Binder substitutions on the helical face of a DUF5333 protein

The surface covered by the binder is built from helices of a bacterial DUF5333 domain-containing protein. It combines leucines, isoleucines, alanines and tyrosines with charged side chains, most of them arginines and lysines. The binder is a helical miniprotein of 72 residues.

Target sequence: MKTLFASALTAAILAQPVLALEPLAQEKYINDRLIAARIADRVRRTCPSIDGRILYAYGEARKLKSYARKKGYSANEIDAFLDSKPDKKRIYAIAEDYLSRNGATQDDPESYCRIGRAEIEKNTIIGSLLVAK

Starting binder sequence: EEFSEEYVLSFLESYGEKAENFLGLLKMIFGDEHVKDPEVFAKFLSEQFKDNPEGLKKFLELFKEDMEEMLQ

Predicted structure:
Amino acid sequence: MKTLFASALTAAILAQPVLALEPLAQEKYINDRLIAARIADRVRRTCPSIDGRILYAYGEARKLKSYARKKGYSANEIDAFLDSKPDKKRIYAIAEDYLSRNGATQDDPESYCRIGRAEIEKNTIIGSLLVAK
Amino acid sequence: EEFSEEYVLSFLESYGEKAENFLGLLKMIFGDEHVKDPEVFAKFLSEQFKDNPEGLKKFLELFKEDMEEMLQ
Repeated sequence: MKTLFASALTAAILAQPVLALEPLAQEKYINDRLIAARIADRVRRTCPSIDGRILYAYGEARKLKSYARKKGYSANEIDAFLDSKPDKKRIYAIAEDYLSRNGATQDDPESYCRIGRAEIEKNTIIGSLLVAK
Repeated sequence: EEFSEEYVLSFLESYGEKAENFLGLLKMIFGDEHVKDPEVFAKFLSEQFKDNPEGLKKFLELFKEDMEEMLQ
């Protein structure tokens, strides 16, 4: 009497988990750049001696959306995130905290100029969006 | 003037409401005040590029590319 030993190797195939994309609100590269852009906007609006690089900022925004699409986010996910009131509020709060920690004072435009000049000098992401008059 | 405020406004309006979500990134970066509608945004762009018509031209070319991609 011959016993059949069927080896079910297909049942032992380890299905590797498909790594889910993190929520856009937790994607560091994207959020860091949106925060930096908000800081730069606050500087250009408040400091009369610093302009925003509007064309460059638009180009960077286009790259950021392209990055998100290449990472696997759908157009609808990206658009919903960019239009998200809770995410805007979070990003704005982080940007205001950064400005405050670096000496920005609401009634002192020069405090914003000092921040903007330092960022430009150090060639940070924030500074790359700005130009001194 | 090659890129008058009226030209920019007409250009932006040609894409209608389909551009609203695309402008969301600019609203997040530059605040709603400048980007809330085509008329305000056209004025903003005209003022920002007042002495830089080549920069405005390039901006509008990129904007056109992005809008045409969305319509596919």

At the start, binder helix 2 lies against target Tyr58, Ala61 and Leu82, while helix 3 forms salt bridges to target Arg45 and Lys88. Helices 4 and 5 cover target Ile54 and Leu55, and helix 5 also meets target Tyr58 and Arg62.

Every structure here is a prediction, and every effect on binding is computed from the modelled interface, not measured. Each mutant is built on the template, meaning the best design so far, and is ranked against it. Substitutions are always in the binder.

1. Lysine in place of Ile29 ranks far worse. In the template, this helix 2 isoleucine rests against target Ala61, whereas the mutant cannot be placed on the target with confidence. An alanine methyl group offers nothing to compensate a charge, so the likely problem is the cost of taking lysine out of water and into a nonpolar contact.

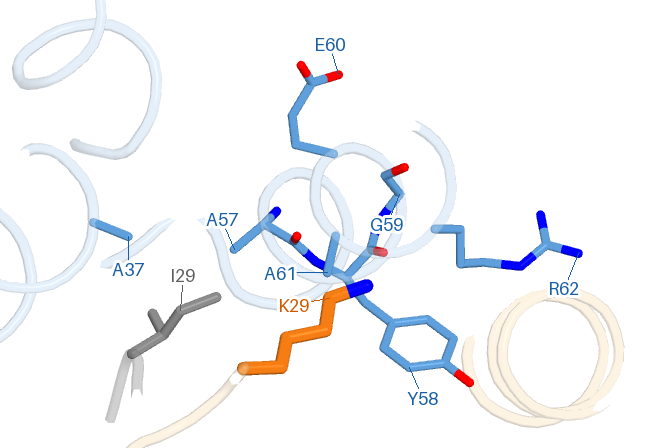
Lysine (orange) in place of Ile29 (gray), with the mutant laid onto the template's pose and target residues including Ala37, Ala57 and Ala61 in blue. These views use one predicted model apiece and draw its polar contacts as dashes; the text follows the consensus of the predictions, so the two can differ.

2. With glycine in place of Lys18 and lysine in place of Glu39, the mutant ranks better. Neither position, on helix 2 and helix 4 respectively, is in steady contact with the target before or after. The contacts therefore do not explain the gain, and neither substitution can be credited alone. Both pass into the new template.

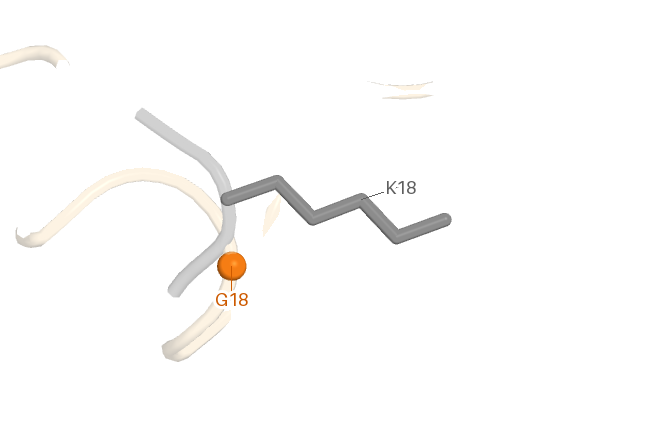
Glycine in place of Lys18, with no target residue near enough to be drawn.

3. Arginine in place of Asn21 leaves the ranking about the same. The helix 2 asparagine only grazes target Asp79, and the longer arginine brushes target Asn76 as well. Elsewhere, binder Glu33 gains packing against target Arg45. Arginine could in principle pair with the aspartate, but no salt bridge appears, which may be why so little changes. The template keeps Asn21.

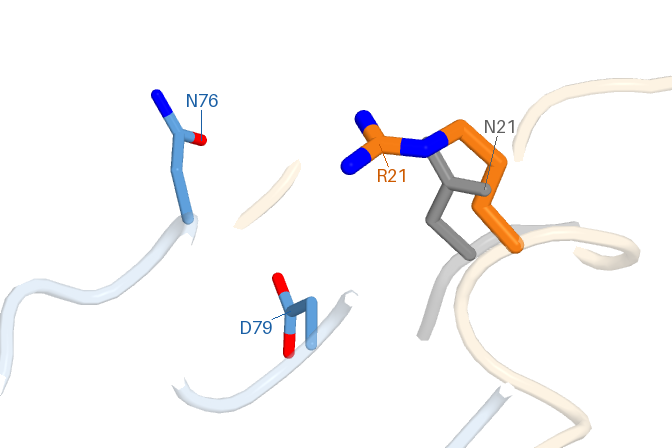
Arginine in place of Asn21, near target Asn76 and Asp79.

4. A mutant with tryptophan in place of Asp32 and glutamine in place of Glu33 ranks worse. These neighbouring acids on helix 3 form salt bridges with target Lys88 and Arg45, respectively. Tryptophan merely leans on the lysine, glutamine finds no lasting partner, and binder Leu25 loses its packing against target Lys65. Losing the charge pairs is a plausible cause, although the share of each substitution is unknown.

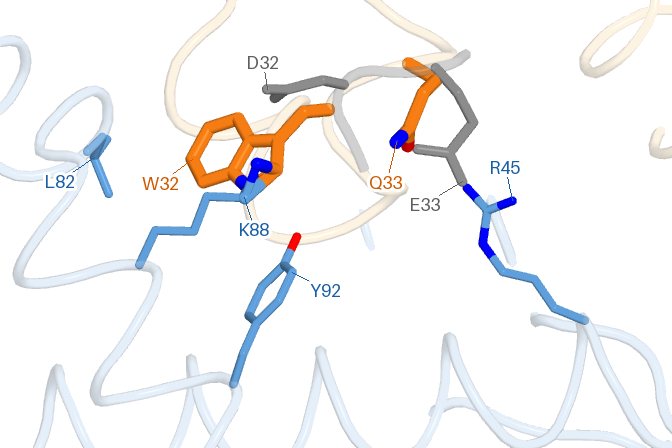
Tryptophan in place of Asp32 and glutamine in place of Glu33, with target Arg45, Leu82, Lys88 and Tyr92.

5. Asparagine in place of His34 ranks better. In the template, this helix 3 histidine makes a hydrogen bond to target Arg44, while the smaller asparagine only skims target Arg44 and Arg45. A compact, neutral amide may sit more easily beside these arginines, but no added bond accounts for the gain. A design can thus give up a hydrogen bond and still improve. Asn34 is carried forward.

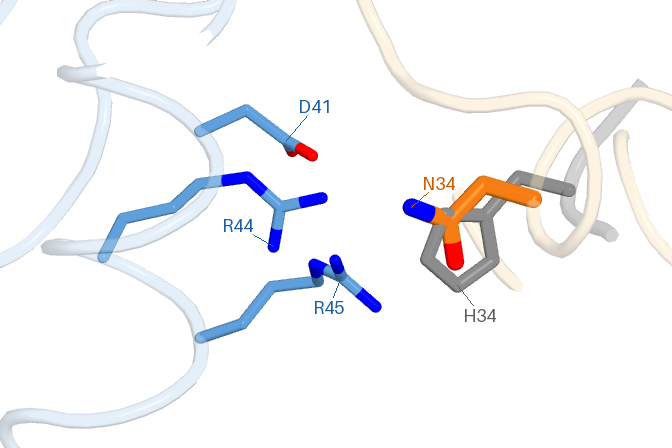
Asparagine in place of His34, beside target Asp41, Arg44 and Arg45.

6. Valine in place of Leu25, together with glutamine in place of Leu62, ranks far worse. Both positions keep their partners: target Ala61, Lys65 and Leu82 for position 25, and target Tyr58 and Arg62 for position 62. The losses appear elsewhere, as binder Phe44 stops packing against target Ile54, and binder Phe49 and Phe59 against target Leu55. A shorter side chain on helix 2, a more polar one on helix 5, or both may alter how the whole binder sits.

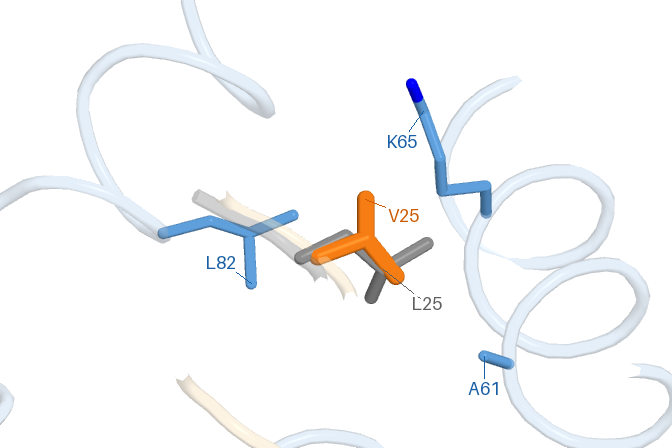
Valine in place of Leu25, with target Ala61, Lys65 and Leu82.

7. With glutamine in place of Asp32, the design ranks far worse. The aspartate's salt bridge to target Lys88 becomes a hydrogen bond from a longer, neutral side chain. This single substitution shows that position 32 matters in its own right, and suggests that a short acid suits the lysine. The contacts do not explain why the drop is larger than in mutant 4, which also lacks this salt bridge but comes from an earlier template.

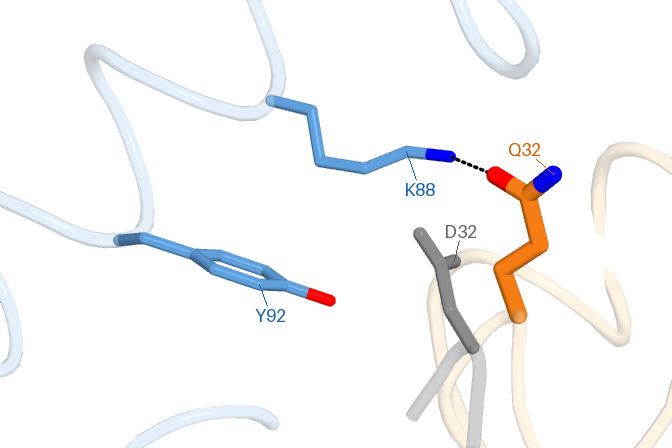
Glutamine in place of Asp32, near target Lys88 and Tyr92.

8. The pairing of asparagine in place of Gly31 with asparagine in place of Asp66 ranks far worse, and no reliable complex emerges. In the template, Gly31 lies in a loop and lightly touches target Asp41 and Tyr92. Asp66, on helix 5, hydrogen-bonds to target Tyr58 and lies against target Arg62 in a salt bridge. The loop may need glycine's small size and flexibility, or the arginine may need a charged partner; this mutant cannot separate the two.

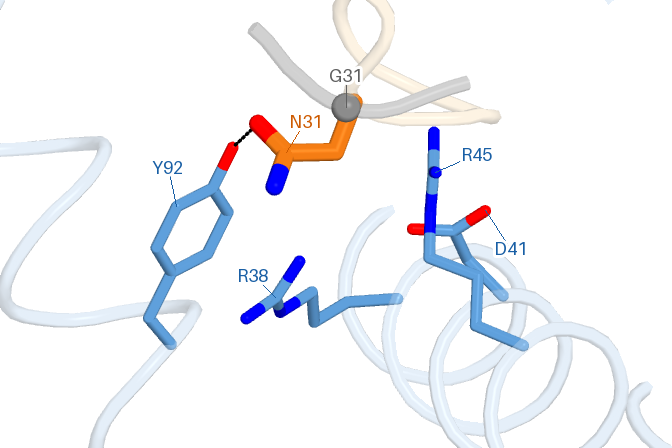
Asparagine in place of Gly31, among target Arg38, Asp41, Arg45 and Tyr92.

9. Proline in place of Glu33 ranks worse. The glutamate's salt bridge to target Arg45 disappears, and proline makes no consistent contact. A new salt bridge between binder Lys27 and target Asp83 is not enough to compensate. As in mutant 4, removing this acid goes with a lower rank, though proline, which lacks a backbone amide hydrogen, may also disturb helix 3.

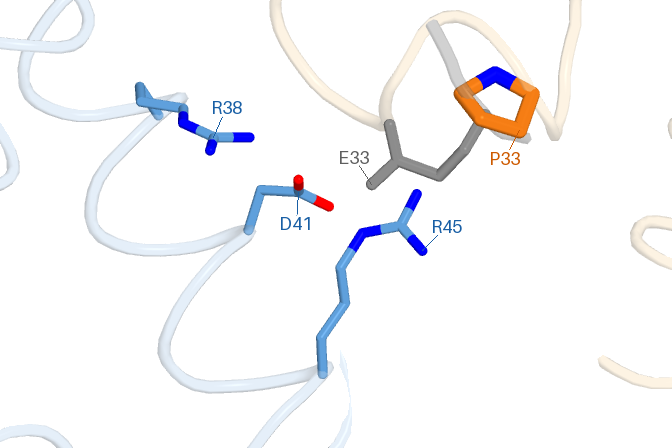
Proline in place of Glu33, with target Arg38, Asp41 and Arg45.

10. The mutant carrying glutamate in place of Leu62 ranks far worse. Leucine on helix 5 nestles against target Tyr58 and Arg62, and with glutamate the binder's position becomes uncertain. An acid next to an arginine can look attractive, but arginine also has a hydrocarbon stem. That stem and the tyrosine ring probably make this a site for nonpolar packing.

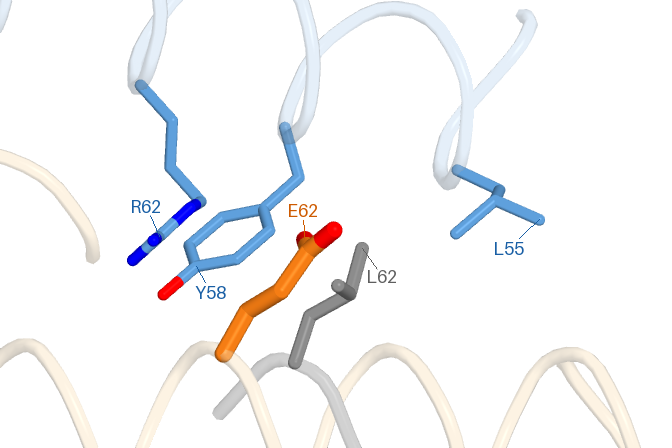
Glutamate in place of Leu62, with target Leu55, Tyr58 and Arg62.

11. With asparagine in place of Leu26 and valine in place of Gln48, the mutant ranks worse. Position 26 still meets target Tyr58, position 48 still meets target Ile54, and binder Glu33 gains packing against target Arg45, so the contacts show no obvious loss. A polar amide may be a poorer partner for the tyrosine ring, or the branched valine may weaken helix 4. Neither effect is isolated.

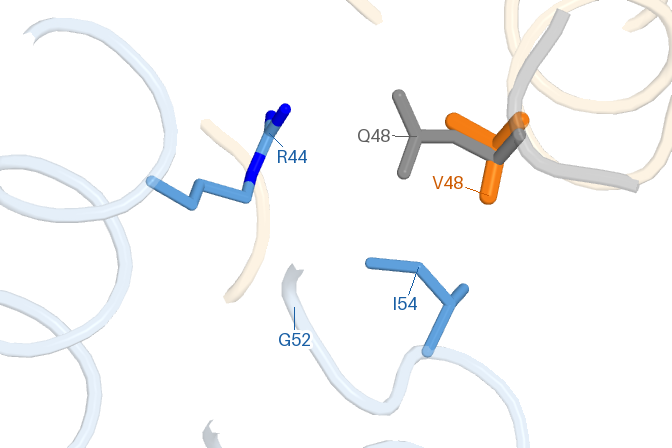
Valine in place of Gln48, near target Arg44, Gly52 and Ile54.

12. Lysine in place of Leu62 ranks far worse. Where leucine fits against target Tyr58 and Arg62, lysine leaves the prediction without a trustworthy arrangement of the two proteins. Repulsion from the arginine could contribute, but it cannot explain the similar result with glutamate. The inference that fits both charges, and the glutamine in mutant 6, is that this position needs a hydrophobic side chain.

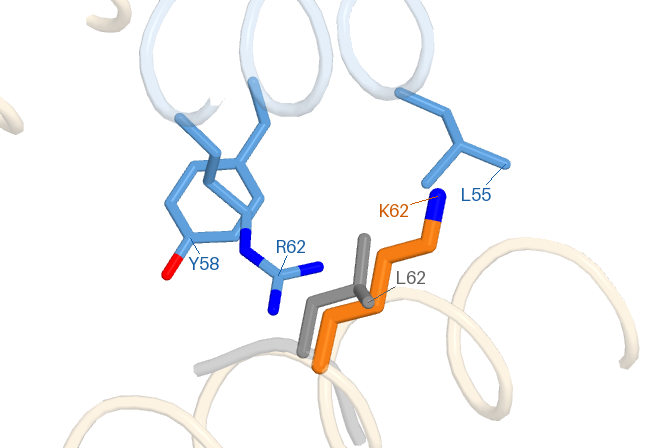
Lysine in place of Leu62, beside target Leu55, Tyr58 and Arg62.

13. Alanine in place of Asp66 gives a mutant that ranks far worse and has no dependable placement on the target. A methyl group can supply neither the aspartate's hydrogen bond to target Tyr58 nor its salt bridge to target Arg62. These interactions probably help to anchor helix 5. Loss of the acid could therefore be enough to explain mutant 8, though the role of binder Gly31 remains open.

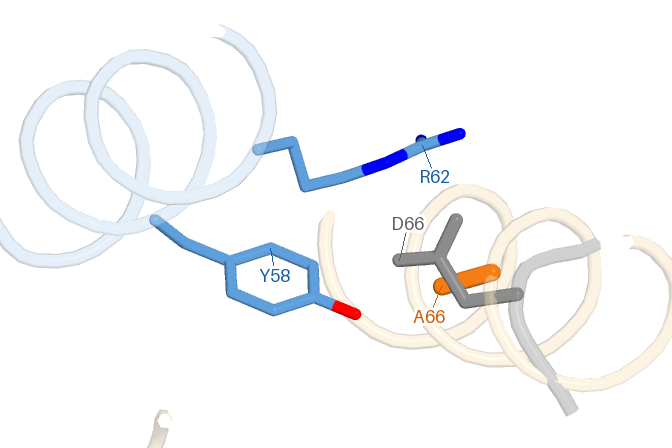
Alanine in place of Asp66, with target Tyr58 and Arg62.

14. Glutamate in place of Asp32, combined with arginine in place of Gln48, ranks far worse. Glutamate keeps the salt bridge to target Lys88 but brings its charge close to target Asp83. Arginine retains the packing against target Ile54, and adds a salt bridge to target Asp51 and a hydrogen bond to the backbone of target Gly52. Binder Lys27 also pairs with target Asp83, and binder Ile29 reaches target Ala57. However, binder Met28 loses its packing against target Leu82, Lys88 and Ile91. That loss and the repulsion between acids plausibly outweigh the new contacts, although neither substitution can be blamed alone.

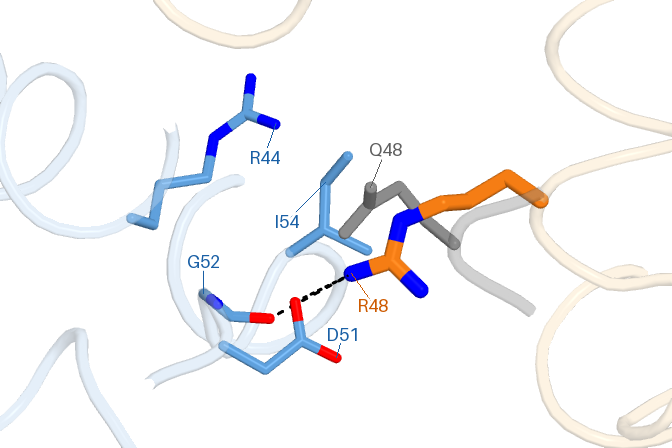
Arginine in place of Gln48, among target Arg44, Asp51, Gly52 and Ile54.

15. With aspartate in place of Phe49, the binder ranks far worse. The helix 4 phenylalanine covers target Ile54 and Leu55, and the mutant yields no convincing bound structure. Aspartate is much smaller and strongly favors water, so it probably both leaves a gap and sets an unpaired charge against a hydrophobic patch.

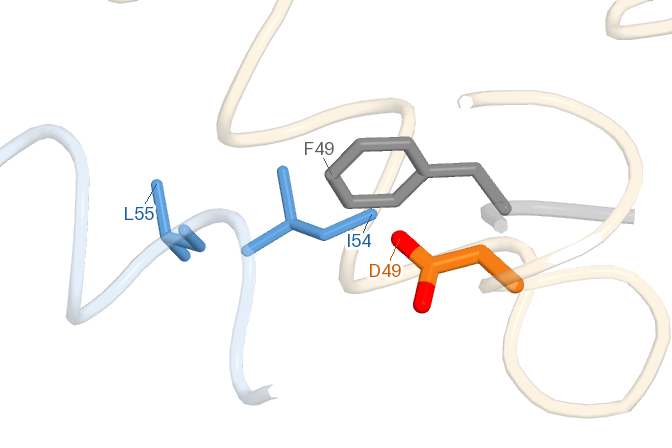
Aspartate in place of Phe49, with target Ile54 and Leu55.

16. A mutant with phenylalanine in place of Leu25 and leucine in place of Lys27 ranks worse. The ring meets the same target residues as the original leucine: Ala61, Lys65 and Leu82. Position 27 loses a glancing contact with target Lys88 and keeps one with target Tyr92. The ring may fit less well, or helix 2 may do better with its lysine, but such similar contacts do not settle the cause.

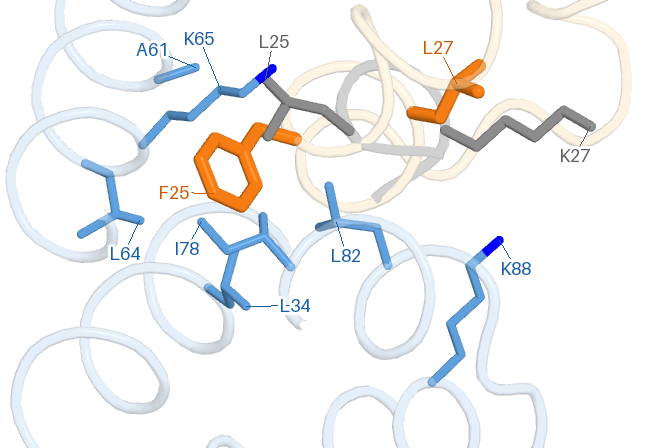
Phenylalanine in place of Leu25 and leucine in place of Lys27, with target residues including Ala61, Lys65, Leu82 and Lys88.

17. Threonine in place of Val40 ranks better. This helix 4 position has no persistent contact with the target in either form, so the interface offers no direct explanation. Threonine keeps valine's branched shape and exchanges a methyl group for a hydroxyl, which might suit its surroundings within the binder. Thr40 joins the template.

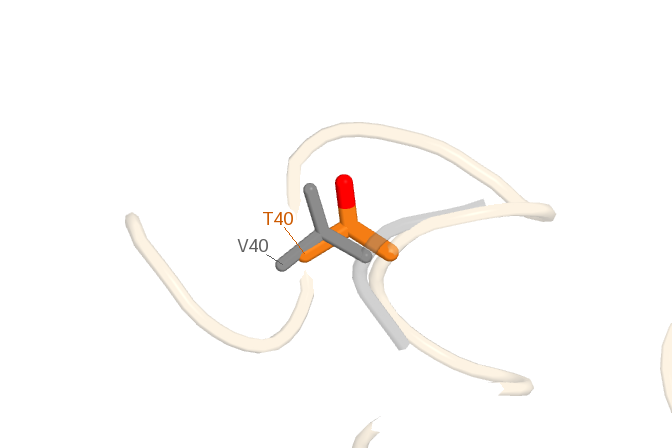
Threonine in place of Val40, with no target residue close enough to appear.

18. With isoleucine in place of Gly24, the mutant ranks far worse. The helix 2 glycine scarcely reaches target Leu82 and Asp83, whereas isoleucine presses against both. More contact need not mean a better fit. The added bulk may hinder the close approach of the helix, or shield the target's aspartate from water without offering it a partner. Gly24 stays.

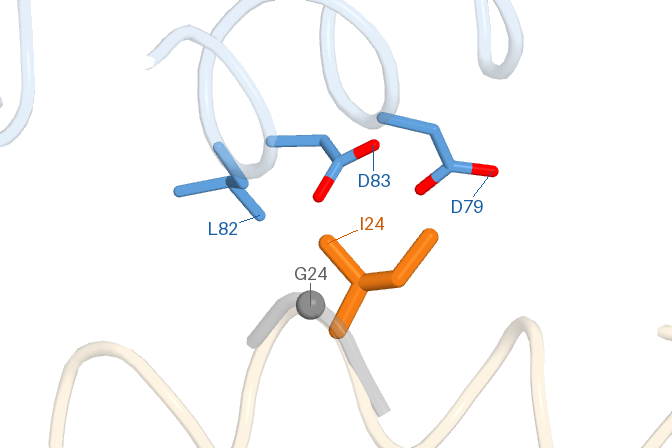
Isoleucine in place of Gly24, near target Asp79, Leu82 and Asp83.

The best design overall is mutant 17, which carries glycine in place of Lys18, asparagine in place of His34, lysine in place of Glu39 and threonine in place of Val40. It ranks far better than the starting binder, and its interface is predicted with confidence.

Final binder sequence: EEFSEEYVLSFLESYGEGAENFLGLLKMIFGDENVKDPKTFAKFLSEQFKDNPEGLKKFLELFKEDMEEMLQ

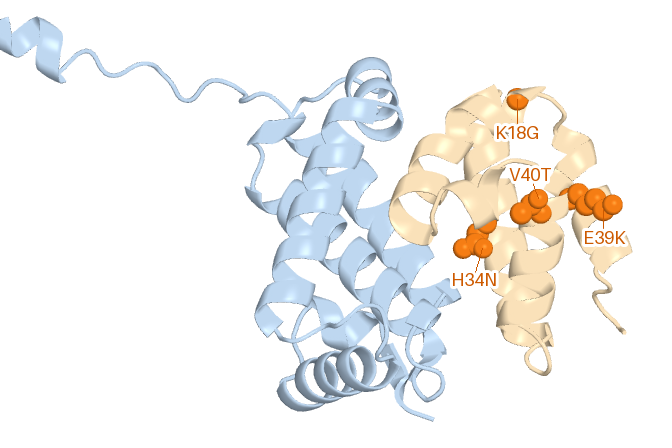
The whole final complex, with the target in pale blue, the binder in pale orange and the side chains that differ from the start as orange spheres.

Against this target, the predictions favor a broad hydrophobic face. On binder helix 2, Phe22 and Leu26 meet target Tyr58, Leu25 and Ile29 cover target Ala61, and Met28 lies among target Leu34, Leu82, Lys88 and Ile91. Binder Phe44, Phe49 and Phe59 cover the patch formed by target Ile54 and Leu55, while binder Leu62 rests against target Tyr58 and Arg62. Single substitutions give the clearest support for nonpolar side chains at binder positions 29, 49 and 62.

The predictions also favor acids placed opposite the target's basic residues: binder Asp32 with target Lys88, binder Glu33 with target Arg45, and binder Asp66 with target Arg62 and the nearby Tyr58. Binder Glu65 pairs with that same arginine, though its contribution is untested. Small residues are preferred at two lightly contacting binder positions, glycine over isoleucine at 24 and asparagine over histidine at 34.

For better predicted binding, the things to avoid are charge within the hydrophobic face, removal of the paired acids, bulk at binder position 24, and new polar contacts that come at the expense of existing packing. The favored substitutions all lie at the edge of the interface or away from it, and they leave its hydrophobic face and salt bridges in place.